# Substitutions in a minibinder against a helix-turn-helix domain-containing protein

The target was a helix-turn-helix domain-containing protein from Azospirillaceae, possibly a single domain of it.

Target sequence: MAEQSVALPLSAGWLPILHQMVDSGALARMHPSAAALYIAIKRYADYHTGFVNISNKRLCEAIGVSKPTLMKARDSLIENGIISVVSNTYPTRYVLHERLHYYTAQRKPVAAIEFPYIPCFQPKILDTLRNQPLTLDQIGTTLTIGAVNVQVINVIDAAPVDKGKGR

Starting binder, the first template: DSEEKLIIQIIRIKIKIIKEMIEELKKSGNGNEEMLKMLKKQLRSLQKALKDGNYKDVMAKNGAIIKFRIFSEEELEALLEAEN

Predicted complex (target, then binder):
């Protein structure tokens, strides 16, 4: 879609990083290069689909690391449920997952809502979540005992094994 | 039934989000037909669950684009240890 003004190009793009990446302890648990890799993968998300198609070579260049270091960082993101890799694609296709925690009044985490990062939807999703509170204070007490196995939700955008080969 | 009330709230939140996503895809006019088809299918499934009162099948299904997860005691202990 070529709806752009014909003014001089300006490099003013930005991407959101949710506080929960820090507040949940996710960054502290991951490989040291995982945060840089997360930023780089997220930078290249397609505005309408959220898919990220990018080679290992381009990612190594973007964050200044060797391929072995890239793979360790990538594994860390996958293990923590932050990205998924689609197999059988070239270049490798990634999907990013956003997670927000719900807390009790005592600041105890009790639940999460997870959704893919798709740039065009992100503002609407966040606005909806902010405007649709859950009444978790009573449920946090009750559901911890009775709901331990009620909702084990697989990550649906996790494609099978990637080929792992970049250009 | 406090568990049922929570599940109903979650389904309503999912429905609202999915409706917003569908509306955004329609506004853009960029054909992400696979996404639109999937969203419409999930919307109908959630609306039917709400109407029929059959909440468990919807909450456990693979392929859900918006997921709500209640932490197990093991997950809670891991989260609290990481924060300490």
């Amino acid at each position: 879609m070529a709806e752009q003004s014909v003014a001089l190009p300006l490099s003013a793009g930005w991407l959101p990083i949710l506080h929960q990446m820090v507040d949940s302890g996710a960054l502290a648990r991951m490989h040291p290069s995982a945060a840089a890799l997360y930023i780089a993968i997220k930078r290249y998300a397609d505005y309408h689909t959220g898919f990220v198609n990018i080679s290992n070579k381009r990612l190594c260049e973007a964050i200044g690391v060797s391929k072995p270091t890239l793979m360790k960082a990538r594994d860390s993101l996958i293990e923590n449920g932050i990205i998924s890799v689609v197999s059988n694609t070239y270049p490798t296709r990634y999907v990013l997952h956003e997670r927000l925690h719900y807390y009790t009044a005592q600041r105890k985490p009790v639940a999460a809502i997870e959704f893919p990062y798709i740039p065009c939807f992100q503002p609407k999703i966040l606005d909806t979540l902010r405007n649709q509170p859950l009444t978790l204070d009573q449920i946090g007490t009750t559901l911890t005992i009775g709901a331990v196995n009620v909702q084990v939700i697989n990550v649906i955008d996790a494609a099978p094994v990637d080929k792992g080969k970049g250009r | 039934d406090s568990e049922e009330k929570l599940i109903i709230q979650i389904i309503r939140i999912k429905i609202k989000i999915i409706k917003e996503m569908i509306e955004e895809l329609k506004k853009s006019g960029n054909g992400n037909e696979e996404m639109l088809k999937m969203l419409k299918k999930q919307l109908r499934s959630l609306q039917k669950a709400l109407k029929d009162g059959n909440y468990k099948d919807v909450m456990a299904k693979n392929g859900a684009i918006i997921k709500f997860r209640i932490f197990s005691e093991e997950e809670l202990e891991a989260l609290l240890e990481a924060e300490n």

All structures and binding outcomes here were computed predictions, and none was measured in an experiment.

## 1. E24F and I70K

The binder substitutions E24F and I70K greatly reduced predicted binding and were not kept. In the binder's first helix, Phe24 lay against target Cys120 and Phe121, as Glu24 had. In its strand, Lys70 only grazed target Val110 and Ala111, like Ile70 before it. The binder shifted, but these similar contacts did not explain the loss.

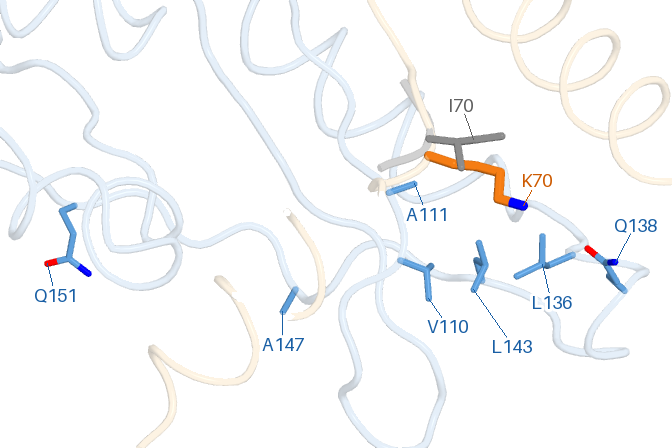
I70K near target Val110 and Ala111, with the old side chain in gray, the new one in orange and target residues in blue. The close-ups each come from a single predicted structure, whose polar contacts are dashed; only those that persist from model to model count as bonds in the text.

## 2. E20M and E24D

With E20M and E24D, both in the first helix, the modelled interaction became stronger, and this candidate became the template. Glu20 had only brushed target Lys124 and Thr128, whereas Met20 rested against Lys124 and Ile125. Asp24 kept contact with target Phe121, left Cys120 and formed a salt bridge with Lys124. A flexible nonpolar side chain beside a short acidic one plausibly suited this target helix, with its greasy surface and positive charge, although neither substitution was tested alone.

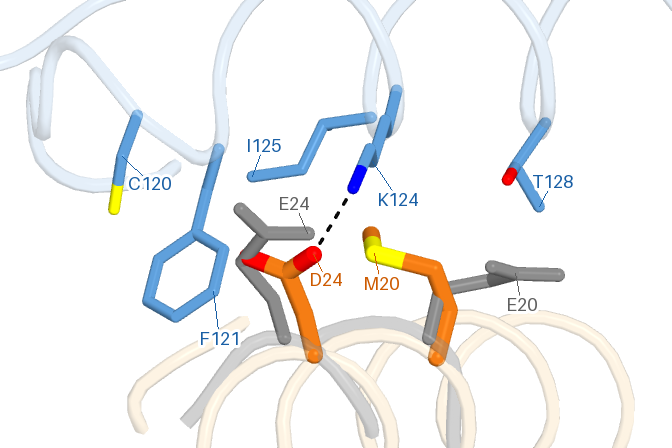
E20M and E24D beside target Phe121, Lys124 and Ile125.

## 3. N32D and F71L

The pair N32D and F71L was disfavored by the calculation and set aside. In the loop after the binder's strand, Phe71 had covered target His101 and the stretch from Pro109 to Ala112. Leu71 preserved the backbone hydrogen bond to Val110 but no longer reached His101 or Ala112, suggesting that it filled less of the site than the flat aromatic ring. In another loop, Asp32 gave up the faint contact of Asn32 with target His48 and Thr49.

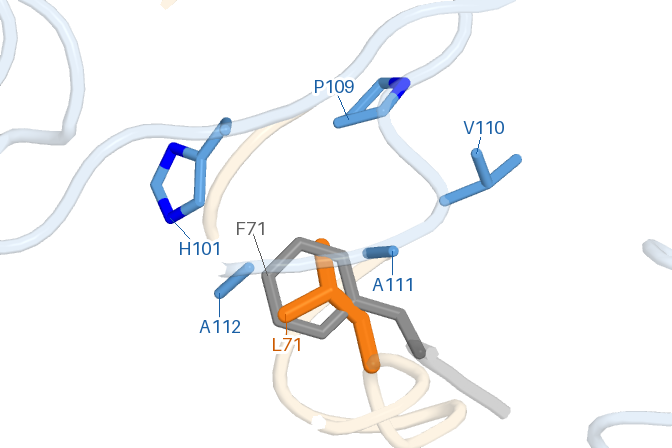
F71L near target His101, Pro109 and Ala112, with the old binder laid onto the new pose.

## 4. K67D, R69N and E83R

Together, K67D, R69N and E83R were predicted to be severely damaging, so the template stood. In the template, the backbones of Lys67 and Arg69 hydrogen-bonded to target Glu114 and Ala112, pairing strand with strand, while Glu83 in the last helix skimmed target Ser24. The candidate could not be placed reliably. Removing positive charges near the acidic Glu114 and introducing residues poorly suited to strands may both have contributed.

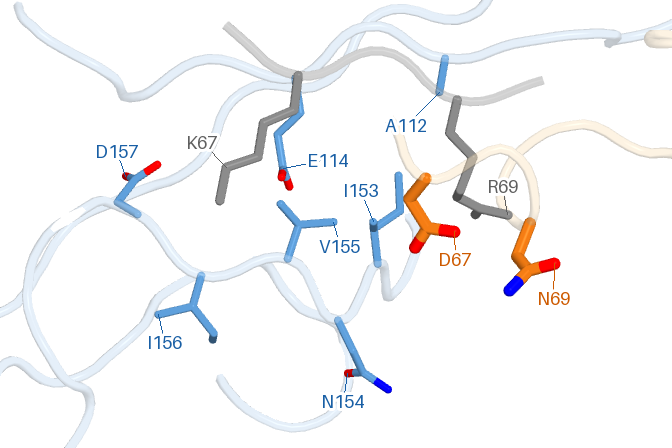
K67D and R69N near target Ala112 and Glu114, with the variant laid onto the earlier design's pose.

## 5. F68T, F71R and L80F

The candidate carrying F68T, F71R and L80F had much weaker predicted binding and was discarded. From the binder's strand, Phe68 had contacted target Tyr102, Ala111, Ile113 and Leu134. The binder now adopted a different orientation, with Thr68 against target His101 and no lasting contact from Arg71. Phe80, in the last helix, lost the contact of Leu80 with target Pro109. Exchanging aromatic rings for a small polar group and a charged one probably removed hydrophobic anchoring.

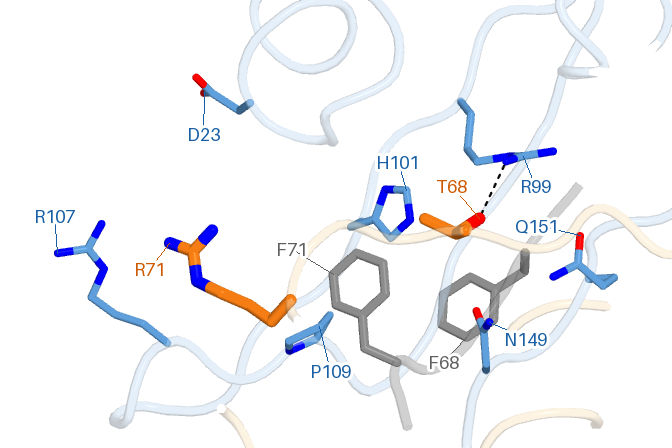
F68T and F71R near target Arg99, His101 and Pro109, with the old binder laid onto the new pose.

## 6. K67M, F71M and L79F

Combining K67M, F71M and L79F was strongly disfavored by the calculation, and the template was retained. No dependable binding arrangement emerged. The substitutions removed the charge of Lys67 and the ring of Phe71, and enlarged Leu79, which had sat against target His101 and Pro109 from the last helix. Because positions 71 and 79 shared those partners, altering both may have spoiled their joint fit.

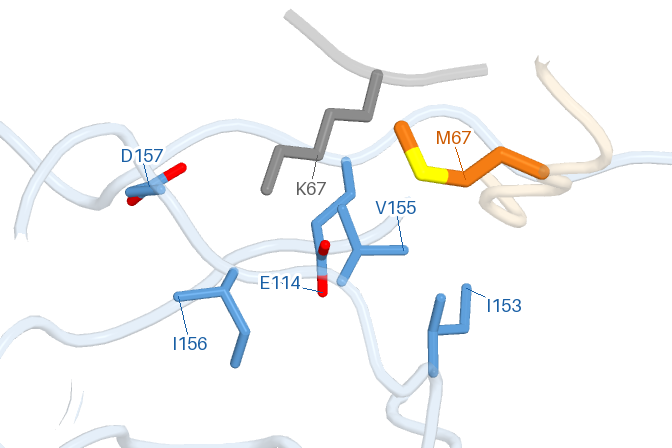
K67M near target Glu114, with the variant laid onto the earlier design's pose.

## 7. Q9F and I65Y

Q9F and I65Y made the modelled interaction far weaker and were not adopted. Gln9, in the first helix, had touched target Leu134 and hydrogen-bonded to Thr135, including its backbone. Phe9 spread over target Gln132, Pro133, Leu134 and Gln138 but could not form those bonds. In the loop before the binder's strand, Tyr65 added target Ile118 to the Pro116 contact of Ile65. Meanwhile, binder Leu6 and Ile13 lost target Leu134, and Ile17 lost Leu129. The added bulk may have displaced the helix from its hydrophobic seat.

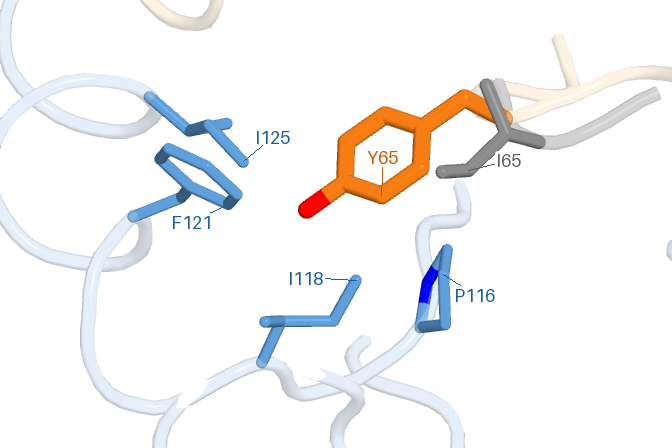
I65Y beside target Pro116 and Ile118.

## 8. G63A, R69I and E83A

For G63A, R69I and E83A, predicted binding fell sharply, and none was carried forward. Ile69 maintained the backbone hydrogen bond to target Ala112. Ala63, in a loop, and Ala83 lost only marginal contacts with target Asp157 and Ser24, respectively, and binder Leu79 slipped off target His101. These modest changes hardly accounted for the drop, although they suggested that strand pairing alone was insufficient.

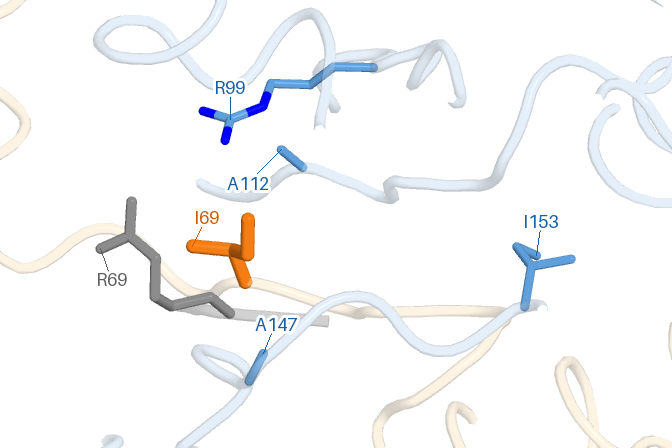
R69I near target Arg99 and Ala112.

## 9. D1H, L25M and F71I

The set D1H, L25M and F71I was expected to hurt binding, leaving the template in place. Neither residue at the binder's N terminus engaged the target, and Met25 in the first helix met target Phe121 as Leu25 had. Ile71 retained target His101, Pro109, Val110 and Ala111 but missed Ala112. As with leucine, an aliphatic side chain seemed to cover less of this strand than phenylalanine.

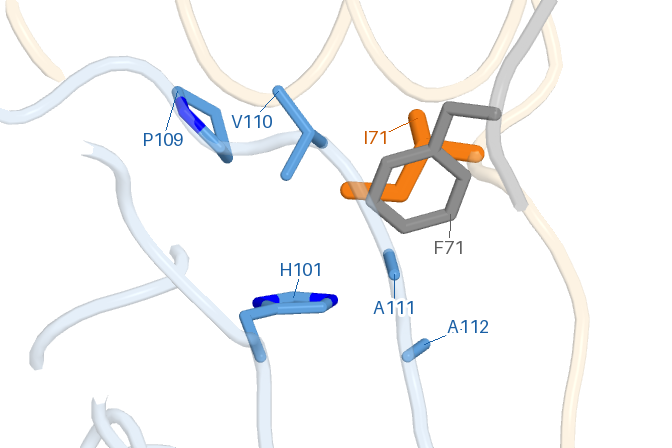
F71I near target His101, Pro109 and Ala112.

## 10. K26E, N32D and G63D

Introducing K26E, N32D and G63D improved predicted binding, and all three passed into the new template. None of the new residues, Glu26 in the first helix or Asp32 and Asp63 in loops, held a steady contact with the target. The faint contacts of Asn32 with target His48 and Thr49, and of Gly63 with Asp157, disappeared. Direct contacts therefore did not explain the gain, which may have reflected the more negative charge or the binder's adjusted position. N32D had also appeared in candidate 3, which cast suspicion on F71L there.

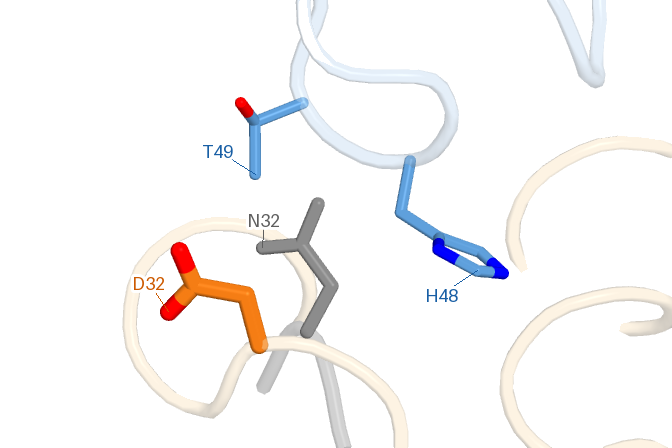
N32D near target His48 and Thr49.

## 11. I13L, K16R and D24T

I13L, K16R and D24T, all in the first helix, were predicted to be tolerated, with no clear gain, so the template did not change. Leu13 kept target Gln132 and traded Leu134 for Leu129, while Arg16 met Thr128 and Gln132 as Lys16 had. Thr24 stayed against target Phe121 and replaced the Lys124 salt bridge with a hydrogen bond. A short polar side chain thus appeared adequate at position 24, at least in this combination.

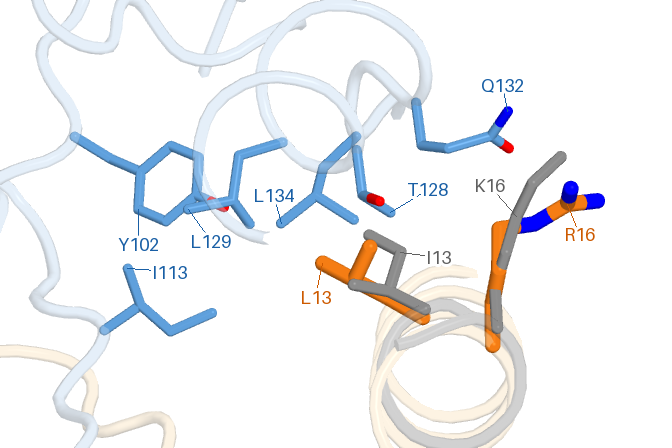
I13L and K16R near target Thr128, Leu129, Gln132 and Leu134.

## 12. F68L, R69H and E75H

The calculation heavily disfavored F68L, R69H and E75H together, and they were dropped. The position of the candidate on the target was uncertain. In the template, Phe68 had nestled against target Tyr102, Ala111 and Leu134, and Arg69 had paired with Ala112, whereas Glu75 in the last helix made no persistent contact. The strand substitutions were therefore the likelier cause, though they could not be separated.

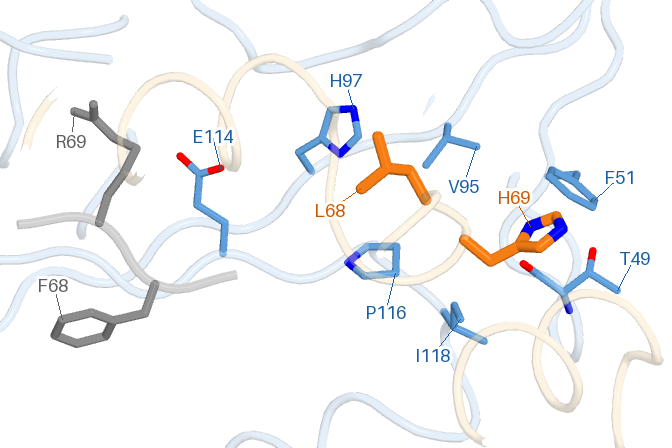
F68L and R69H near target Phe51, Glu114 and Pro116, with the variant laid onto the earlier design's pose.

## 13. L25I, A60K and L79I

L25I, A60K and L79I were predicted to be advantageous, and this candidate took over as the template. Ile25 preserved the contact with target Phe121, and Ile79 those with His101 and Pro109. Position 60, in the third helix, remained out of steady contact. As the binder resettled, its Ser2, Leu6 and Asp32 gained target Leu143, Ile145 and Phe51, respectively, while Ile13 left Leu134. The benefit may have come from this broader fit, but no single substitution could be credited.

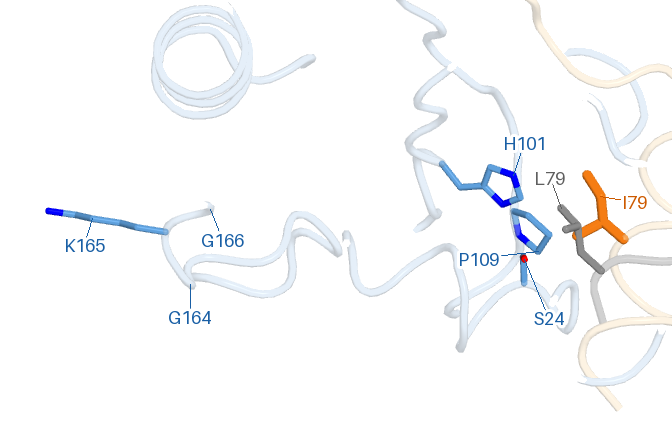
L79I near target Ser24, His101 and Pro109.

## 14. F71L and N84Q

With F71L and N84Q, the modelled interaction weakened, and the template was kept. Leu71 held target His101 this time but again missed Ala112. Elsewhere the changes were mixed: binder Ile13 regained target Leu134, for example, while Phe68 lost Ile113. Because C-terminal position 84 had no stable contact before or after, this was the clearest indication that position 71 preferred phenylalanine.

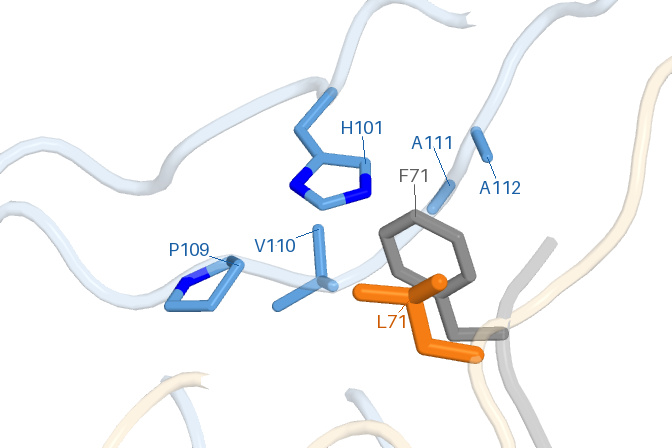
F71L near target His101, Val110 and Ala112, with the old binder laid onto the new pose.

## 15. I25L and K67R

The substitutions I25L and K67R reduced predicted binding greatly and were not retained. Leu25 still touched target Phe121, and Arg67 kept the backbone hydrogen bond to Glu114. However, the binder moved, and its Ser2 and Leu6 lost target Leu143 and Ile145, while Lys5 lost a salt bridge to Asp137. The local contacts did not explain this movement, and preserving the positive charge at position 67 was not enough in this pairing.

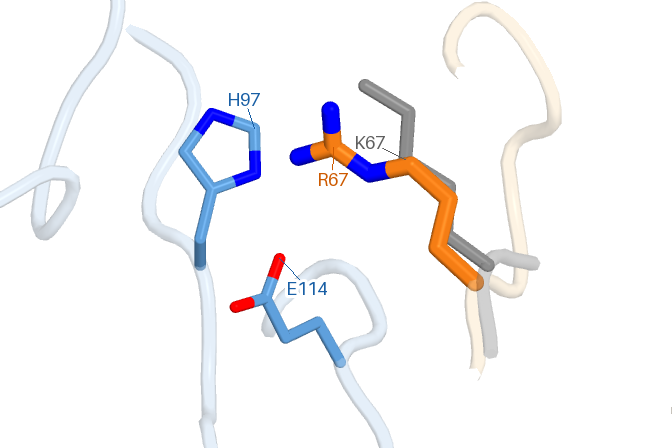
K67R near target His97 and Glu114.

## 16. D32L and K67L

D32L with K67L was expected to hurt binding severely, so neither entered the template. The prediction gave no trustworthy placement. Asp32 had lain against target Phe51, and Lys67 had paired with Glu114. Every candidate that replaced Lys67 had now fared much worse, whether with an acidic, basic or nonpolar residue. This suggested a preference for lysine itself, although other substitutions were always present.

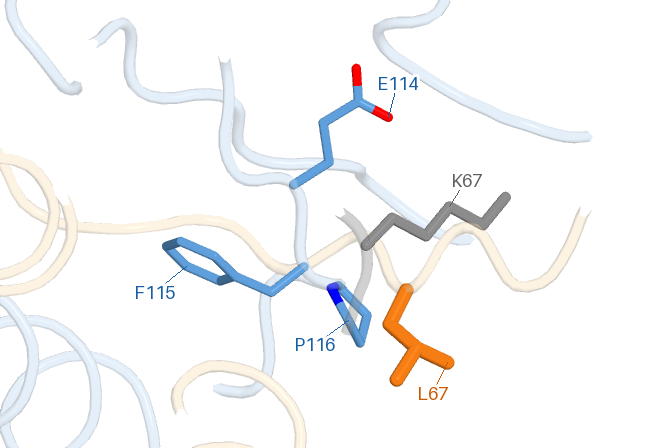
K67L near target Glu114, Phe115 and Pro116, with the variant laid onto the earlier design's pose.

## 17. I10Y and I25W

When I10Y and I25W were placed in the first helix, predicted binding was reduced, and the template remained. Tyr10 contacted target Ile113 instead of Leu134. Trp25 kept target Phe121, reached Ile118 and hydrogen-bonded to the His48 backbone. However, binder Met35 lost Ile118, and Ser2 and Leu6 lost Leu143 and Ile145. The large rings seemed to win contacts at the expense of existing ones.

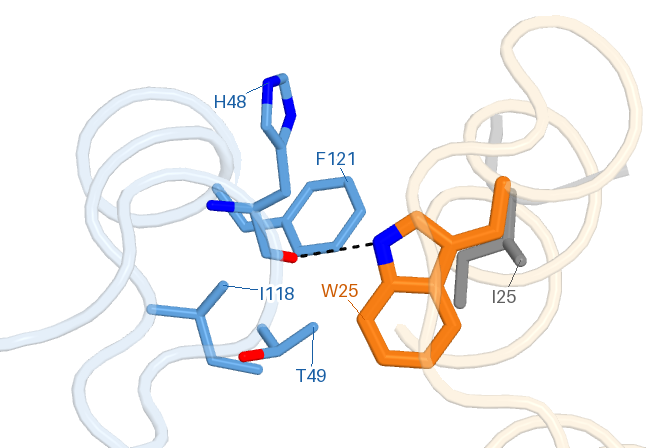
I25W among target His48, Ile118 and Phe121.

## 18. K16S, M20L and S72I

The combination of K16S, M20L and S72I was predicted to be highly damaging and was not adopted. Its placement was too uncertain to assign contacts. In the template, Lys16 had leaned on target Thr128 and Met20 on Phe121 and Lys124, while Ser72, in a loop, grazed Ala147. Shortening Lys16 and introducing a branched residue at position 20 may have loosened the fit between the helices.

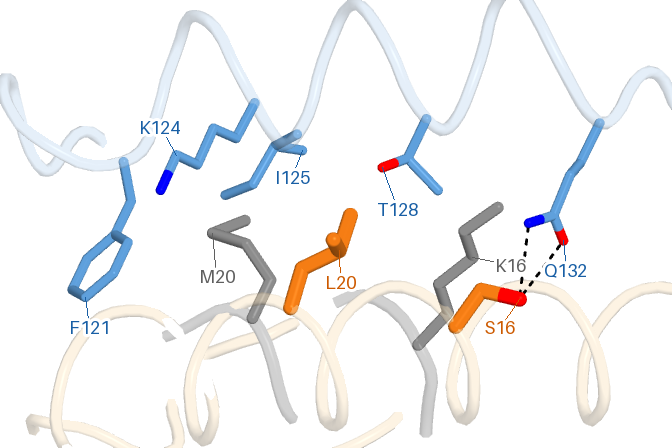
K16S and M20L near target Phe121, Lys124 and Thr128.

## What the predictions favored

The best design was candidate 13, which carried E20M, E24D, L25I, K26E, N32D, A60K, G63D and L79I. It had a confidently modelled interface and far stronger predicted binding than the starting binder.

Final sequence: DSEEKLIIQIIRIKIKIIKMMIEDIEKSGNGDEEMLKMLKKQLRSLQKALKDGNYKDVMKKNDAIIKFRIFSEEELEAILEAEN

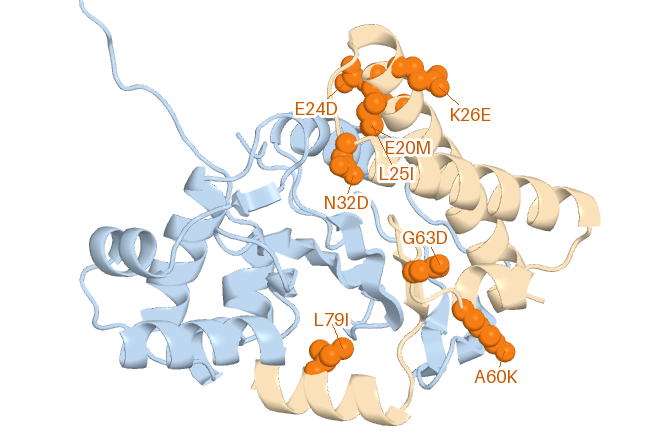
The final complex, with the target in pale blue, the binder in pale orange and side chains that differ from the start as orange spheres.

The predictions favored a binder strand paired with target Ala112 and Glu114, retaining Lys67 and Arg69. Aromatic anchors were preferred within and just after it: Phe68 against target Tyr102, Ala111, Ile113 and Leu134, and Phe71 across His101 and Pro109 to Ala112. Aliphatic residues at binder positions 76, 79 and 80 completed the cover over target Pro109.

Along the first helix, the calculations favored moderately sized nonpolar side chains at positions 6, 10, 13, 17, 20, 21 and 25, facing a target surface that included Phe121, Ile125, Leu129, Leu134 and Ile145. The favored designs also had Gln9 hydrogen-bonded to target Thr135, a long basic residue at position 16 near Thr128, and a short acidic or polar residue at position 24 beside Lys124.

The predictions disfavored candidates that replaced any of Lys67, Phe68, Arg69 or Phe71, or that added aromatic bulk to the first helix, even when it made new contacts. Because substitutions were always tested in groups, these preferences remained inferences for individual positions.